# Nanobody variants against a DUF5615 domain-containing protein

The target is a DUF5615 domain-containing protein from Halobacteriaceae.

Target sequence: MVSSDMPPSEEAREIFTDLGYEVTGDAENSFRAAREWKEIDVLAVTDDVRTDEGDRMRCFVTWNDHVDRLERVLAAEEHGAEWAVIGVAEDGDYEVARAPPTA

Starting nanobody, numbered sequentially rather than by an antibody scheme: QVQLQESGGGLVQPGGSLRLSCAASGFKVNRSPVGWVRQAPGEGREWVSAIVPLFGTAYYADSVKGRFTIARDNVKNTLYLLMDSLKSDDTAVYYCARGRRPPLLGGDGYKYWGQGTQVTVSS

All structures and binding effects here are computed, not measured.

## Variant 1: Pro33Leu and Leu54Glu

The starting nanobody is the first baseline. Its Pro33, in CDR1, rests on target Tyr94, and its Leu54, in CDR2, lies against target Ile86 and Val96. The prediction suggests that Pro33Leu with Leu54Glu leaves affinity for the target lower.

The variant has no reliably modelled pose, so its contacts cannot be read. A carboxylate among hydrophobic side chains is a plausible cost, but losing the rigid proline could also matter. Neither mutation is kept.

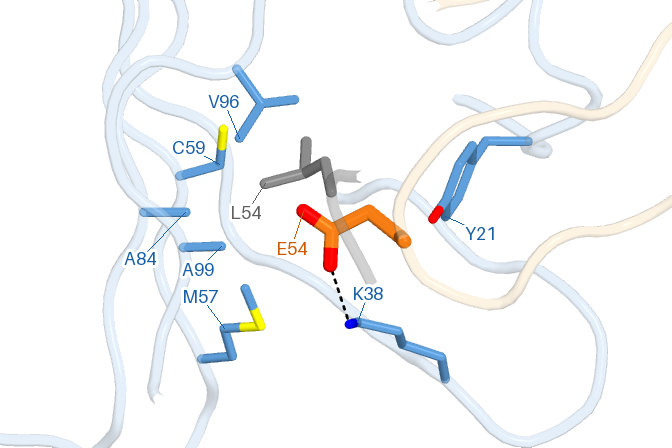
Leu54Glu, with the old side chain in gray, the new one in orange, and target residues including Met57, Ala84 and Val96 in blue. Throughout, dashed lines are the polar contacts of just the one model drawn; the text follows the consensus of the predictions, so the two can differ.

## Variant 2: Tyr59Phe

Binder Tyr59, in CDR2, touches target Leu19 and hydrogen-bonds to its backbone. The binder is altered by Tyr59Phe, which removes the hydroxyl. Its predicted grip stays about as it was, and the baseline stands.

The pose shifts and Phe59 settles against target Arg35. Other CDR2 contacts rearrange, perhaps offsetting the lost hydrogen bond.

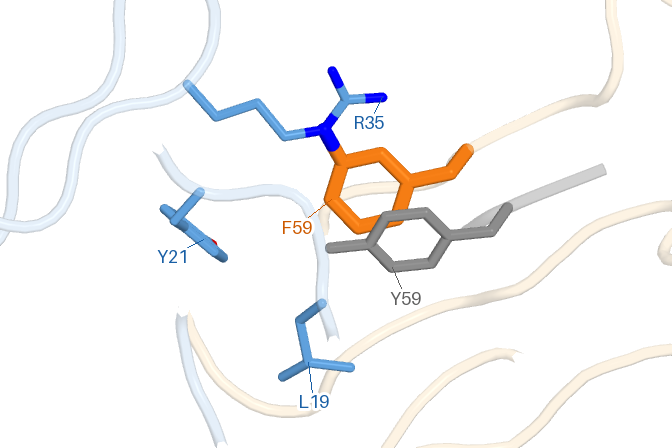
Tyr59Phe with target Leu19, Tyr21 and Arg35.

## Variant 3: Ser32His

Binder Ser32, in CDR1, hydrogen-bonds to target Glu95. The predicted affinity conferred by Ser32His exceeds that of the baseline.

His32 lies against Glu95 and hydrogen-bonds to the backbone of target Tyr94. The imidazole probably suits this strand because it offers both a polar group and more packing surface than serine. This variant becomes the baseline.

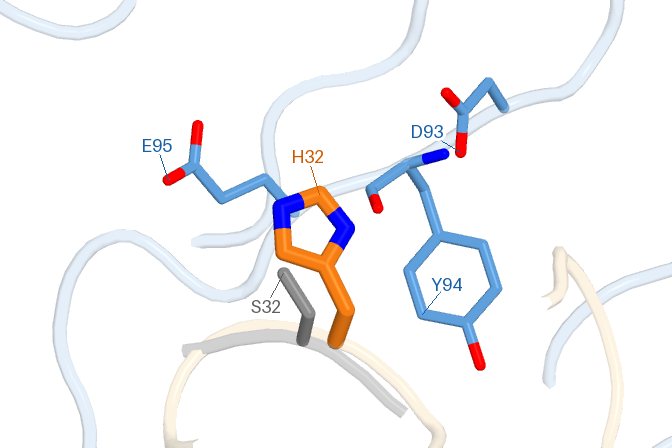
Ser32His with target Asp93, Tyr94 and Glu95.

## Variant 4: Arg31Glu and Leu104Trp

Binder Arg31, in CDR1, forms a salt bridge with target Glu95 and pairs backbone to backbone with target Val96. Leu104, in CDR3, only grazes target Asp18 and Leu19. The computation flags Arg31Glu with Leu104Trp as probably looser than the baseline.

In a shifted pose, Glu31 touches Val96 but makes neither earlier bond, and Trp104 finds no stable partner. Binder His32 and Pro33 also lose interactions with target Tyr94. Charge reversal beside Glu95 may be responsible, though the bulky tryptophan could contribute. Both mutations are dropped.

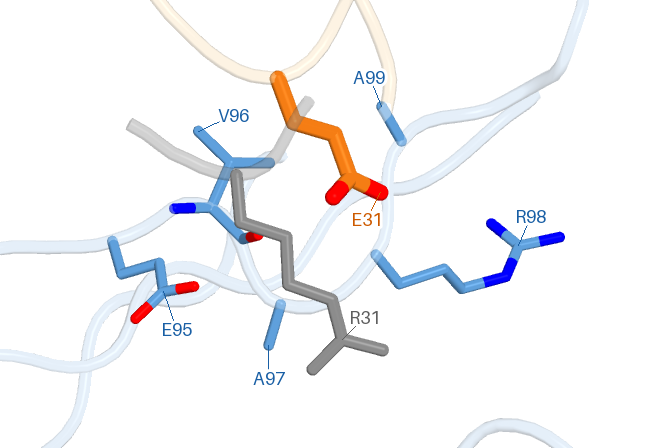
Arg31Glu with target residues Glu95 through Ala99.

## Variant 5: Leu54Asp and Phe55Tyr

In the baseline's CDR2, Leu54 contacts target Phe16 and Val96, while Phe55 sits against target Tyr21, Ile40 and Met57. It would seem that Leu54Asp with Phe55Tyr leaves predicted affinity far lower, and the pair is discarded.

No dependable pose emerges. Both mutations bring polar groups to a largely hydrophobic surface, where shedding water may be costly, but their effects cannot be separated.

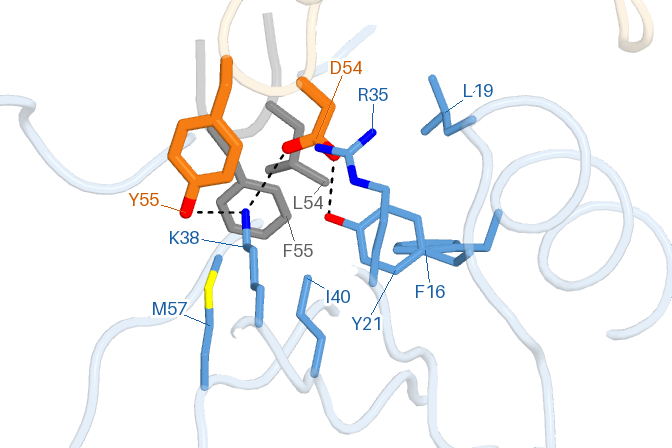
Leu54Asp and Phe55Tyr with target residues including Phe16, Tyr21, Ile40 and Met57.

## Variant 6: Arg31Glu and Arg100Tyr

Binder Arg31 pairs with target Glu95. Arg100, in CDR3, lies along target Gly92 and Asp93 and hydrogen-bonds with target Asp91 and Tyr94. The binder is altered by Arg31Glu and Arg100Tyr. Its modelled grip is thereby loosened, so the baseline stays.

Glu31 keeps the backbone bond to target Val96 but puts a negative charge close to Glu95. Tyr100 still bonds to Asp91 but not to Tyr94, and binder Lys111 loses its salt bridge to Asp91. Removing two positive charges from an acidic stretch is a likely cost, although neither mutation is tested alone.

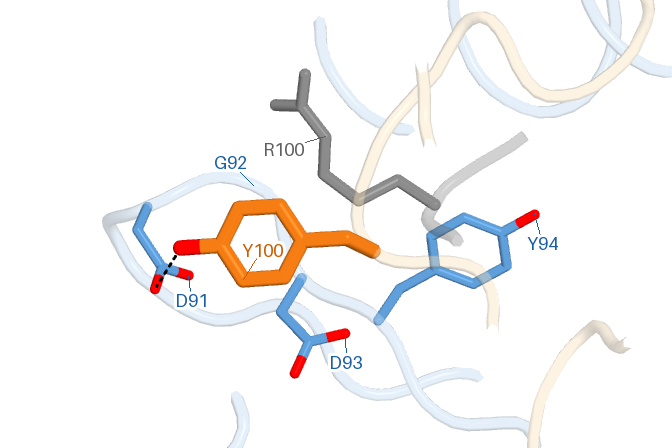
Arg100Tyr with target Asp91, Gly92, Asp93 and Tyr94.

## Variant 7: Pro33Met

Binder Pro33 rests against target Tyr94. The computed affinity conferred by Pro33Met roughly equals that of the baseline, which is retained.

Met33 only brushes Tyr94, while binder Arg100 gains packing against that residue, possibly compensating. Proline itself appears dispensable here.

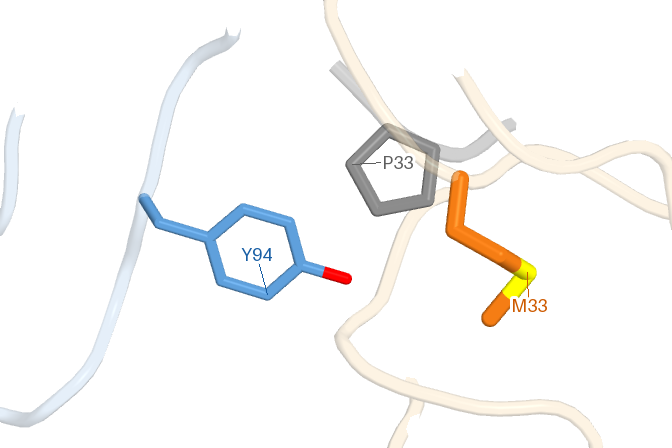
Pro33Met with target Tyr94.

## Variant 8: Tyr59Thr

Binder Tyr59 bonds to the backbone of target Leu19 and leans on target Arg35. Tyr59Thr is flagged as probably indistinguishable from the baseline in predicted binding, and is not adopted.

The short Thr59 scarcely reaches Arg35. Binder Thr57 gains a hydrogen bond to that arginine and binder Lys111 a salt bridge to target Asp93, which may make up the difference.

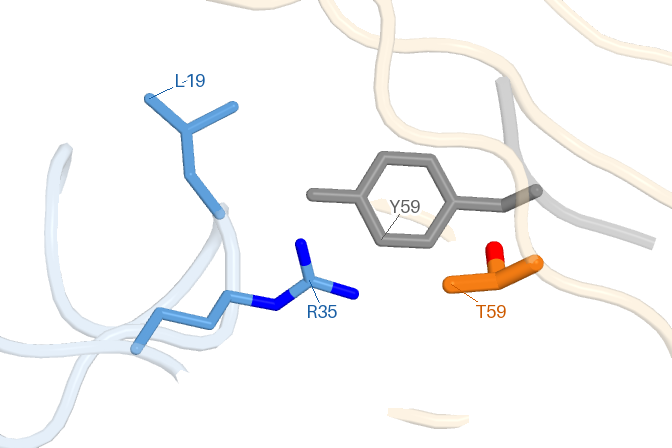
Tyr59Thr with target Leu19 and Arg35.

## Variant 9: Phe55Asp and Pro103Arg

Binder Phe55 contacts target Tyr21, Ile40 and Met57, whereas Pro103, in CDR3, has no consistent partner. It would seem that Phe55Asp with Pro103Arg leaves predicted affinity far higher.

Asp55 forms salt bridges with target Arg35 and Lys38 and a hydrogen bond with Tyr21. Binder Thr57 also bonds to Arg35, while Arg103 makes no lasting contact. The contacts suggest that a carboxylate uses these basic neighbors better than a phenyl ring, though this variant cannot apportion the gain. Both mutations join His32 in the new baseline.

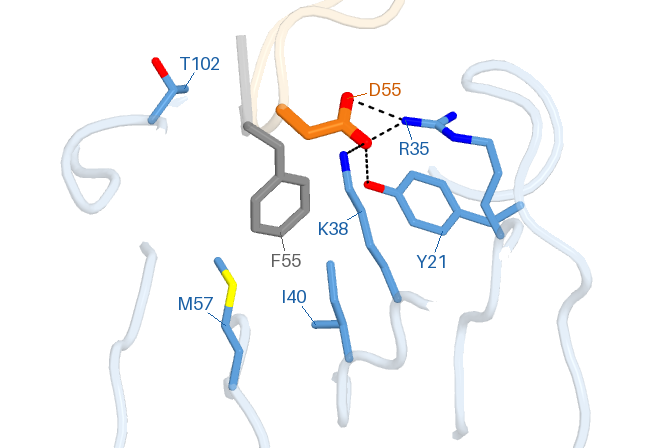
Phe55Asp with target residues including Tyr21, Arg35 and Lys38.

## Variant 10: Leu54Phe and Thr57Asn

Binder Leu54 touches target Phe16, and Thr57, also in CDR2, lies against target Arg35 and hydrogen-bonds to it. The binder takes on Leu54Phe and Thr57Asn, and its predicted hold on the target loosens.

Phe54 reaches target Phe16, Ile40, Met57, Cys59 and Ala84, and Asn57 keeps the threonine's contacts. However, binder Asp55 loses its salt bridge to Arg35. Either larger side chain might disturb the loop, and the broader packing apparently does not compensate. Neither is kept.

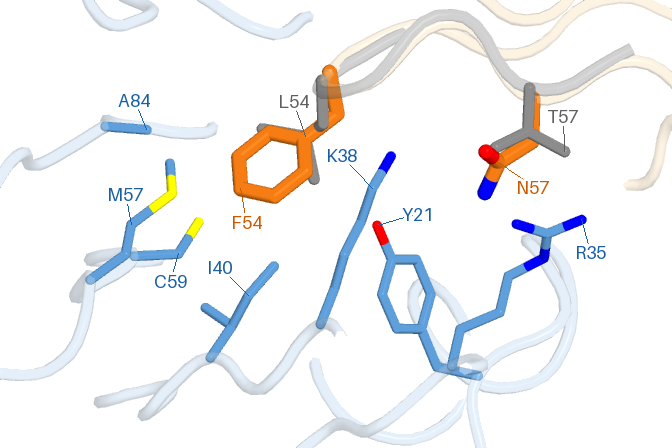
Leu54Phe and Thr57Asn with target residues including Arg35, Ile40, Met57, Cys59 and Ala84.

## Variant 11: Asp55Leu

Binder Asp55 bonds with target Tyr21, Arg35 and Lys38. The expected affinity conferred by Asp55Leu trails that of the baseline by a wide margin.

Leu55 still touches Tyr21 and Lys38, but the hydrogen bond and both salt bridges are gone. Because leucine has a similar branched shape and binder Arg103 is unchanged, this points to the carboxylate as a major contributor. Asp55 stays.

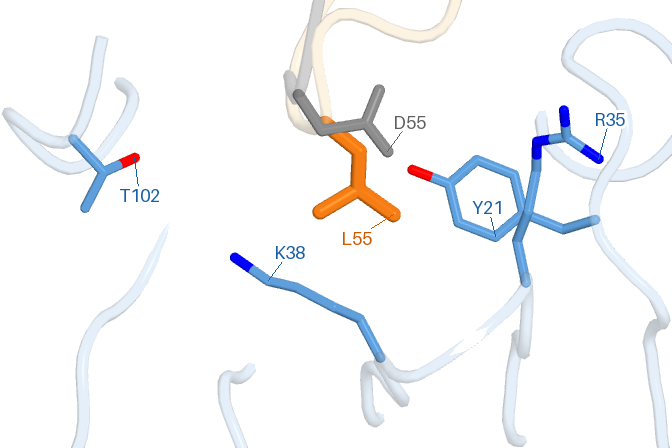
Asp55Leu with target Tyr21, Arg35, Lys38 and Thr102.

## Variant 12: Thr57Asn and Arg100Lys

Binder Thr57 bonds to target Arg35. Binder Arg100 lies against target Gly92 and Tyr94, with a backbone hydrogen bond to the latter. The prediction flags Thr57Asn with Arg100Lys as probably looser than the baseline, and the pair is set aside.

Asn57 preserves the Arg35 contacts, but Lys100 touches only Gly92. Positive charge alone may not replace arginine's reach and flat guanidinium group, although a cost from Asn57 cannot be excluded.

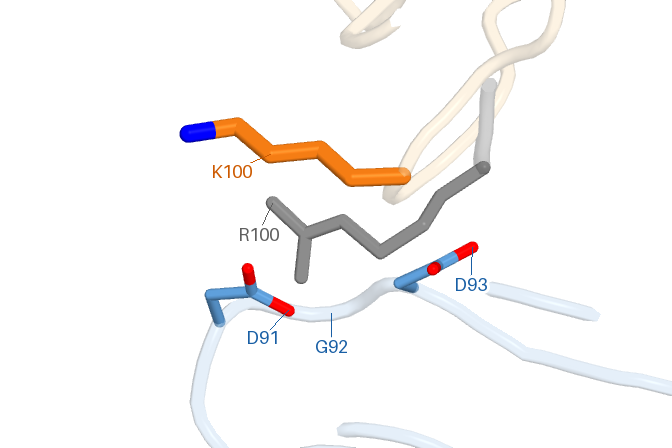
Arg100Lys, with the old binder laid onto the new pose, beside target Asp91, Gly92 and Asp93.

## Variant 13: Tyr59Leu

In this baseline, binder Tyr59 hydrogen-bonds to both target Arg35 and the backbone of target Leu19. Tyr59Leu appears to leave computed affinity lower, so tyrosine is retained.

Leu59 has no polar group for either bond and makes no persistent contact. Phenylalanine and threonine are tolerated in earlier baselines, where Tyr59 lacks the bond to Arg35, so the position may matter more with Asp55 nearby.

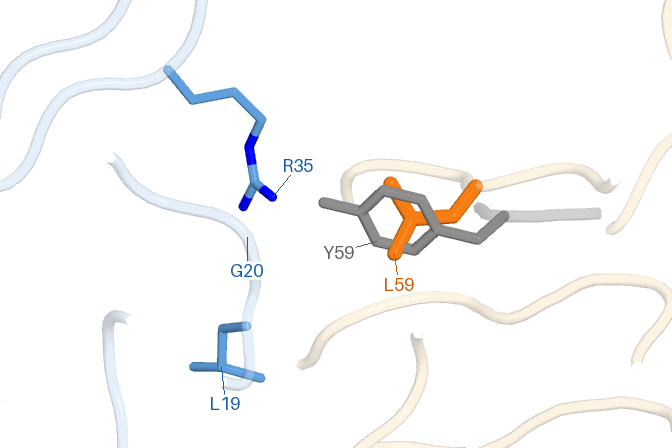
Tyr59Leu with target Leu19, Gly20 and Arg35.

## Variant 14: His32Arg

Binder His32 sits against target Glu95 and bonds to the backbone of target Tyr94. The binder is altered by His32Arg. Its modelled grip weakens, and histidine stays.

Arg32 keeps both interactions and adds salt bridges to target Asp93 and Glu95, while binder Lys111 loses its bridge to target Asp91. These contacts do not readily explain the decline.

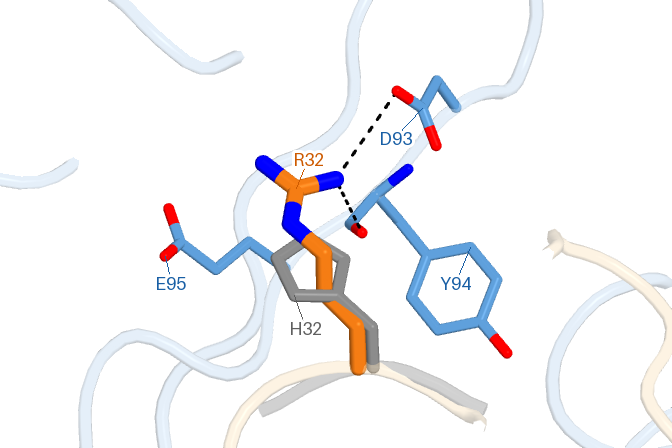
His32Arg with target Asp93, Tyr94 and Glu95.

## Variant 15: Tyr59Gln

Binder Tyr59 links target Arg35 and the target Leu19 backbone through hydrogen bonds. The predicted affinity with Tyr59Gln falls short of the baseline's, and the mutation is dropped.

Gln59 only skims those residues, and binder Asp55 loses its salt bridge to target Lys38. Glutamine can hydrogen-bond, but is probably too short and flexible to stand in for tyrosine here.

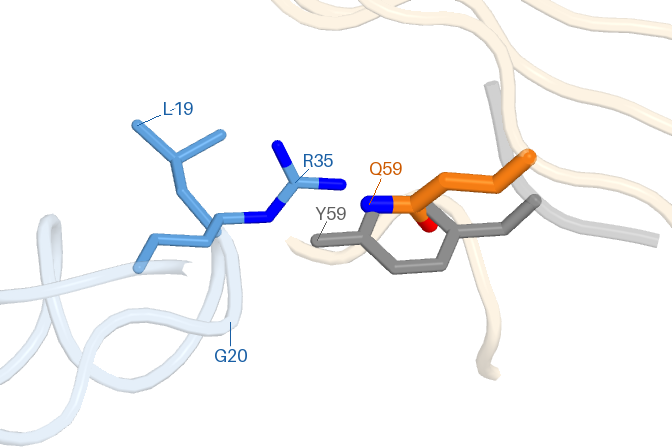
Tyr59Gln with target Leu19, Gly20 and Arg35.

## Variant 16: Leu54Phe and Arg98Lys

Binder Leu54 contacts target Phe16, and binder Arg98, in CDR3, forms a salt bridge with target Asp93. The computation flags Leu54Phe with Arg98Lys as probably far looser than the baseline, which stands.

Phe54 meets target Phe16, Ile86 and Val96, while Lys98 has no stable contact. The shorter lysine may fail to reach Asp93, but both variants containing Phe54 are predicted to lose ground, so the ring may share the blame.

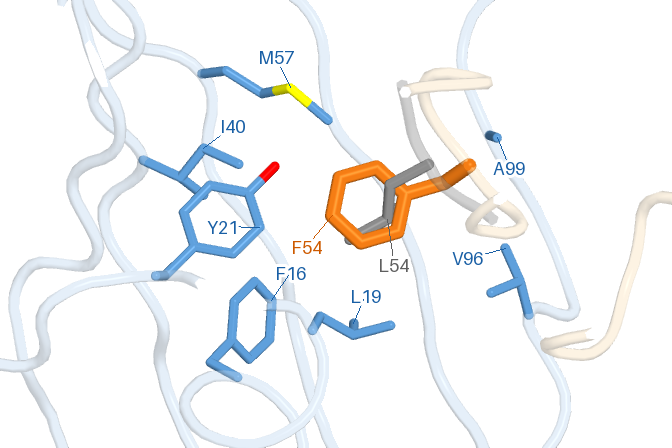
Leu54Phe with target residues including Phe16, Leu19 and Val96.

## The final design

The best design overall is variant 9, carrying Ser32His, Phe55Asp and Pro103Arg. Its interface is modelled with confidence, and it is predicted to bind far better than the starting nanobody.

Final sequence: QVQLQESGGGLVQPGGSLRLSCAASGFKVNRHPVGWVRQAPGEGREWVSAIVPLDGTAYYADSVKGRFTIARDNVKNTLYLLMDSLKSDDTAVYYCARGRRPRLLGGDGYKYWGQGTQVTVSS

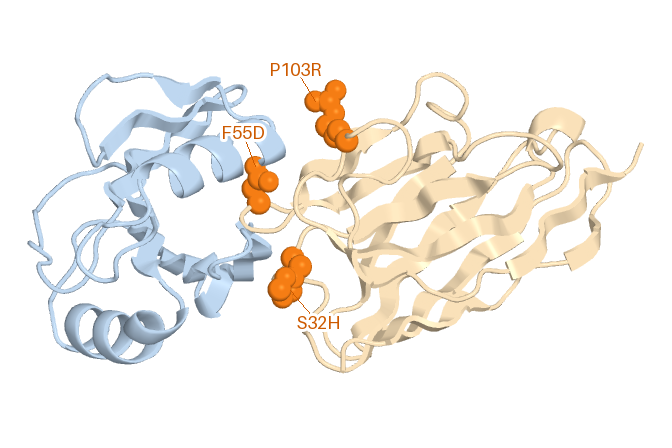
The whole final complex, with the target pale blue, the binder pale orange and the side chains that differ from the start as orange spheres.

## What this target wants from a binder

The predictions most clearly favor aspartate at binder position 55, facing target Tyr21, Arg35 and Lys38. Binder Thr57 and Tyr59 add hydrogen bonds to Arg35, and in this setting tyrosine is preferred to leucine or glutamine. Next to this polar cluster, binder Val52, Pro53 and Leu54 supply modest hydrophobic side chains for target Phe16, Leu19 and Val96.

Along the target's acidic stretch from Asp91 to Glu95, the predictions favor histidine at binder position 32 over serine or arginine. The favored design also keeps binder Arg31, Arg98, Arg100 and Lys111 here, combining positive charge with packing and backbone hydrogen bonds, while binder Arg101 pairs with target Asp18. Binder position 33 accepts proline or methionine, and Arg103 has no demonstrated role.

The predictions argue against trading the binder's Asp55 for a hydrophobic residue. They also disfavor acids at binder positions 31 and 54, phenylalanine at 54, asparagine at 57 and replacement of the arginines at 98 or 100, though that evidence comes only from paired mutations. Extra contacts alone do not ensure tighter predicted binding, particularly when an existing salt bridge is lost.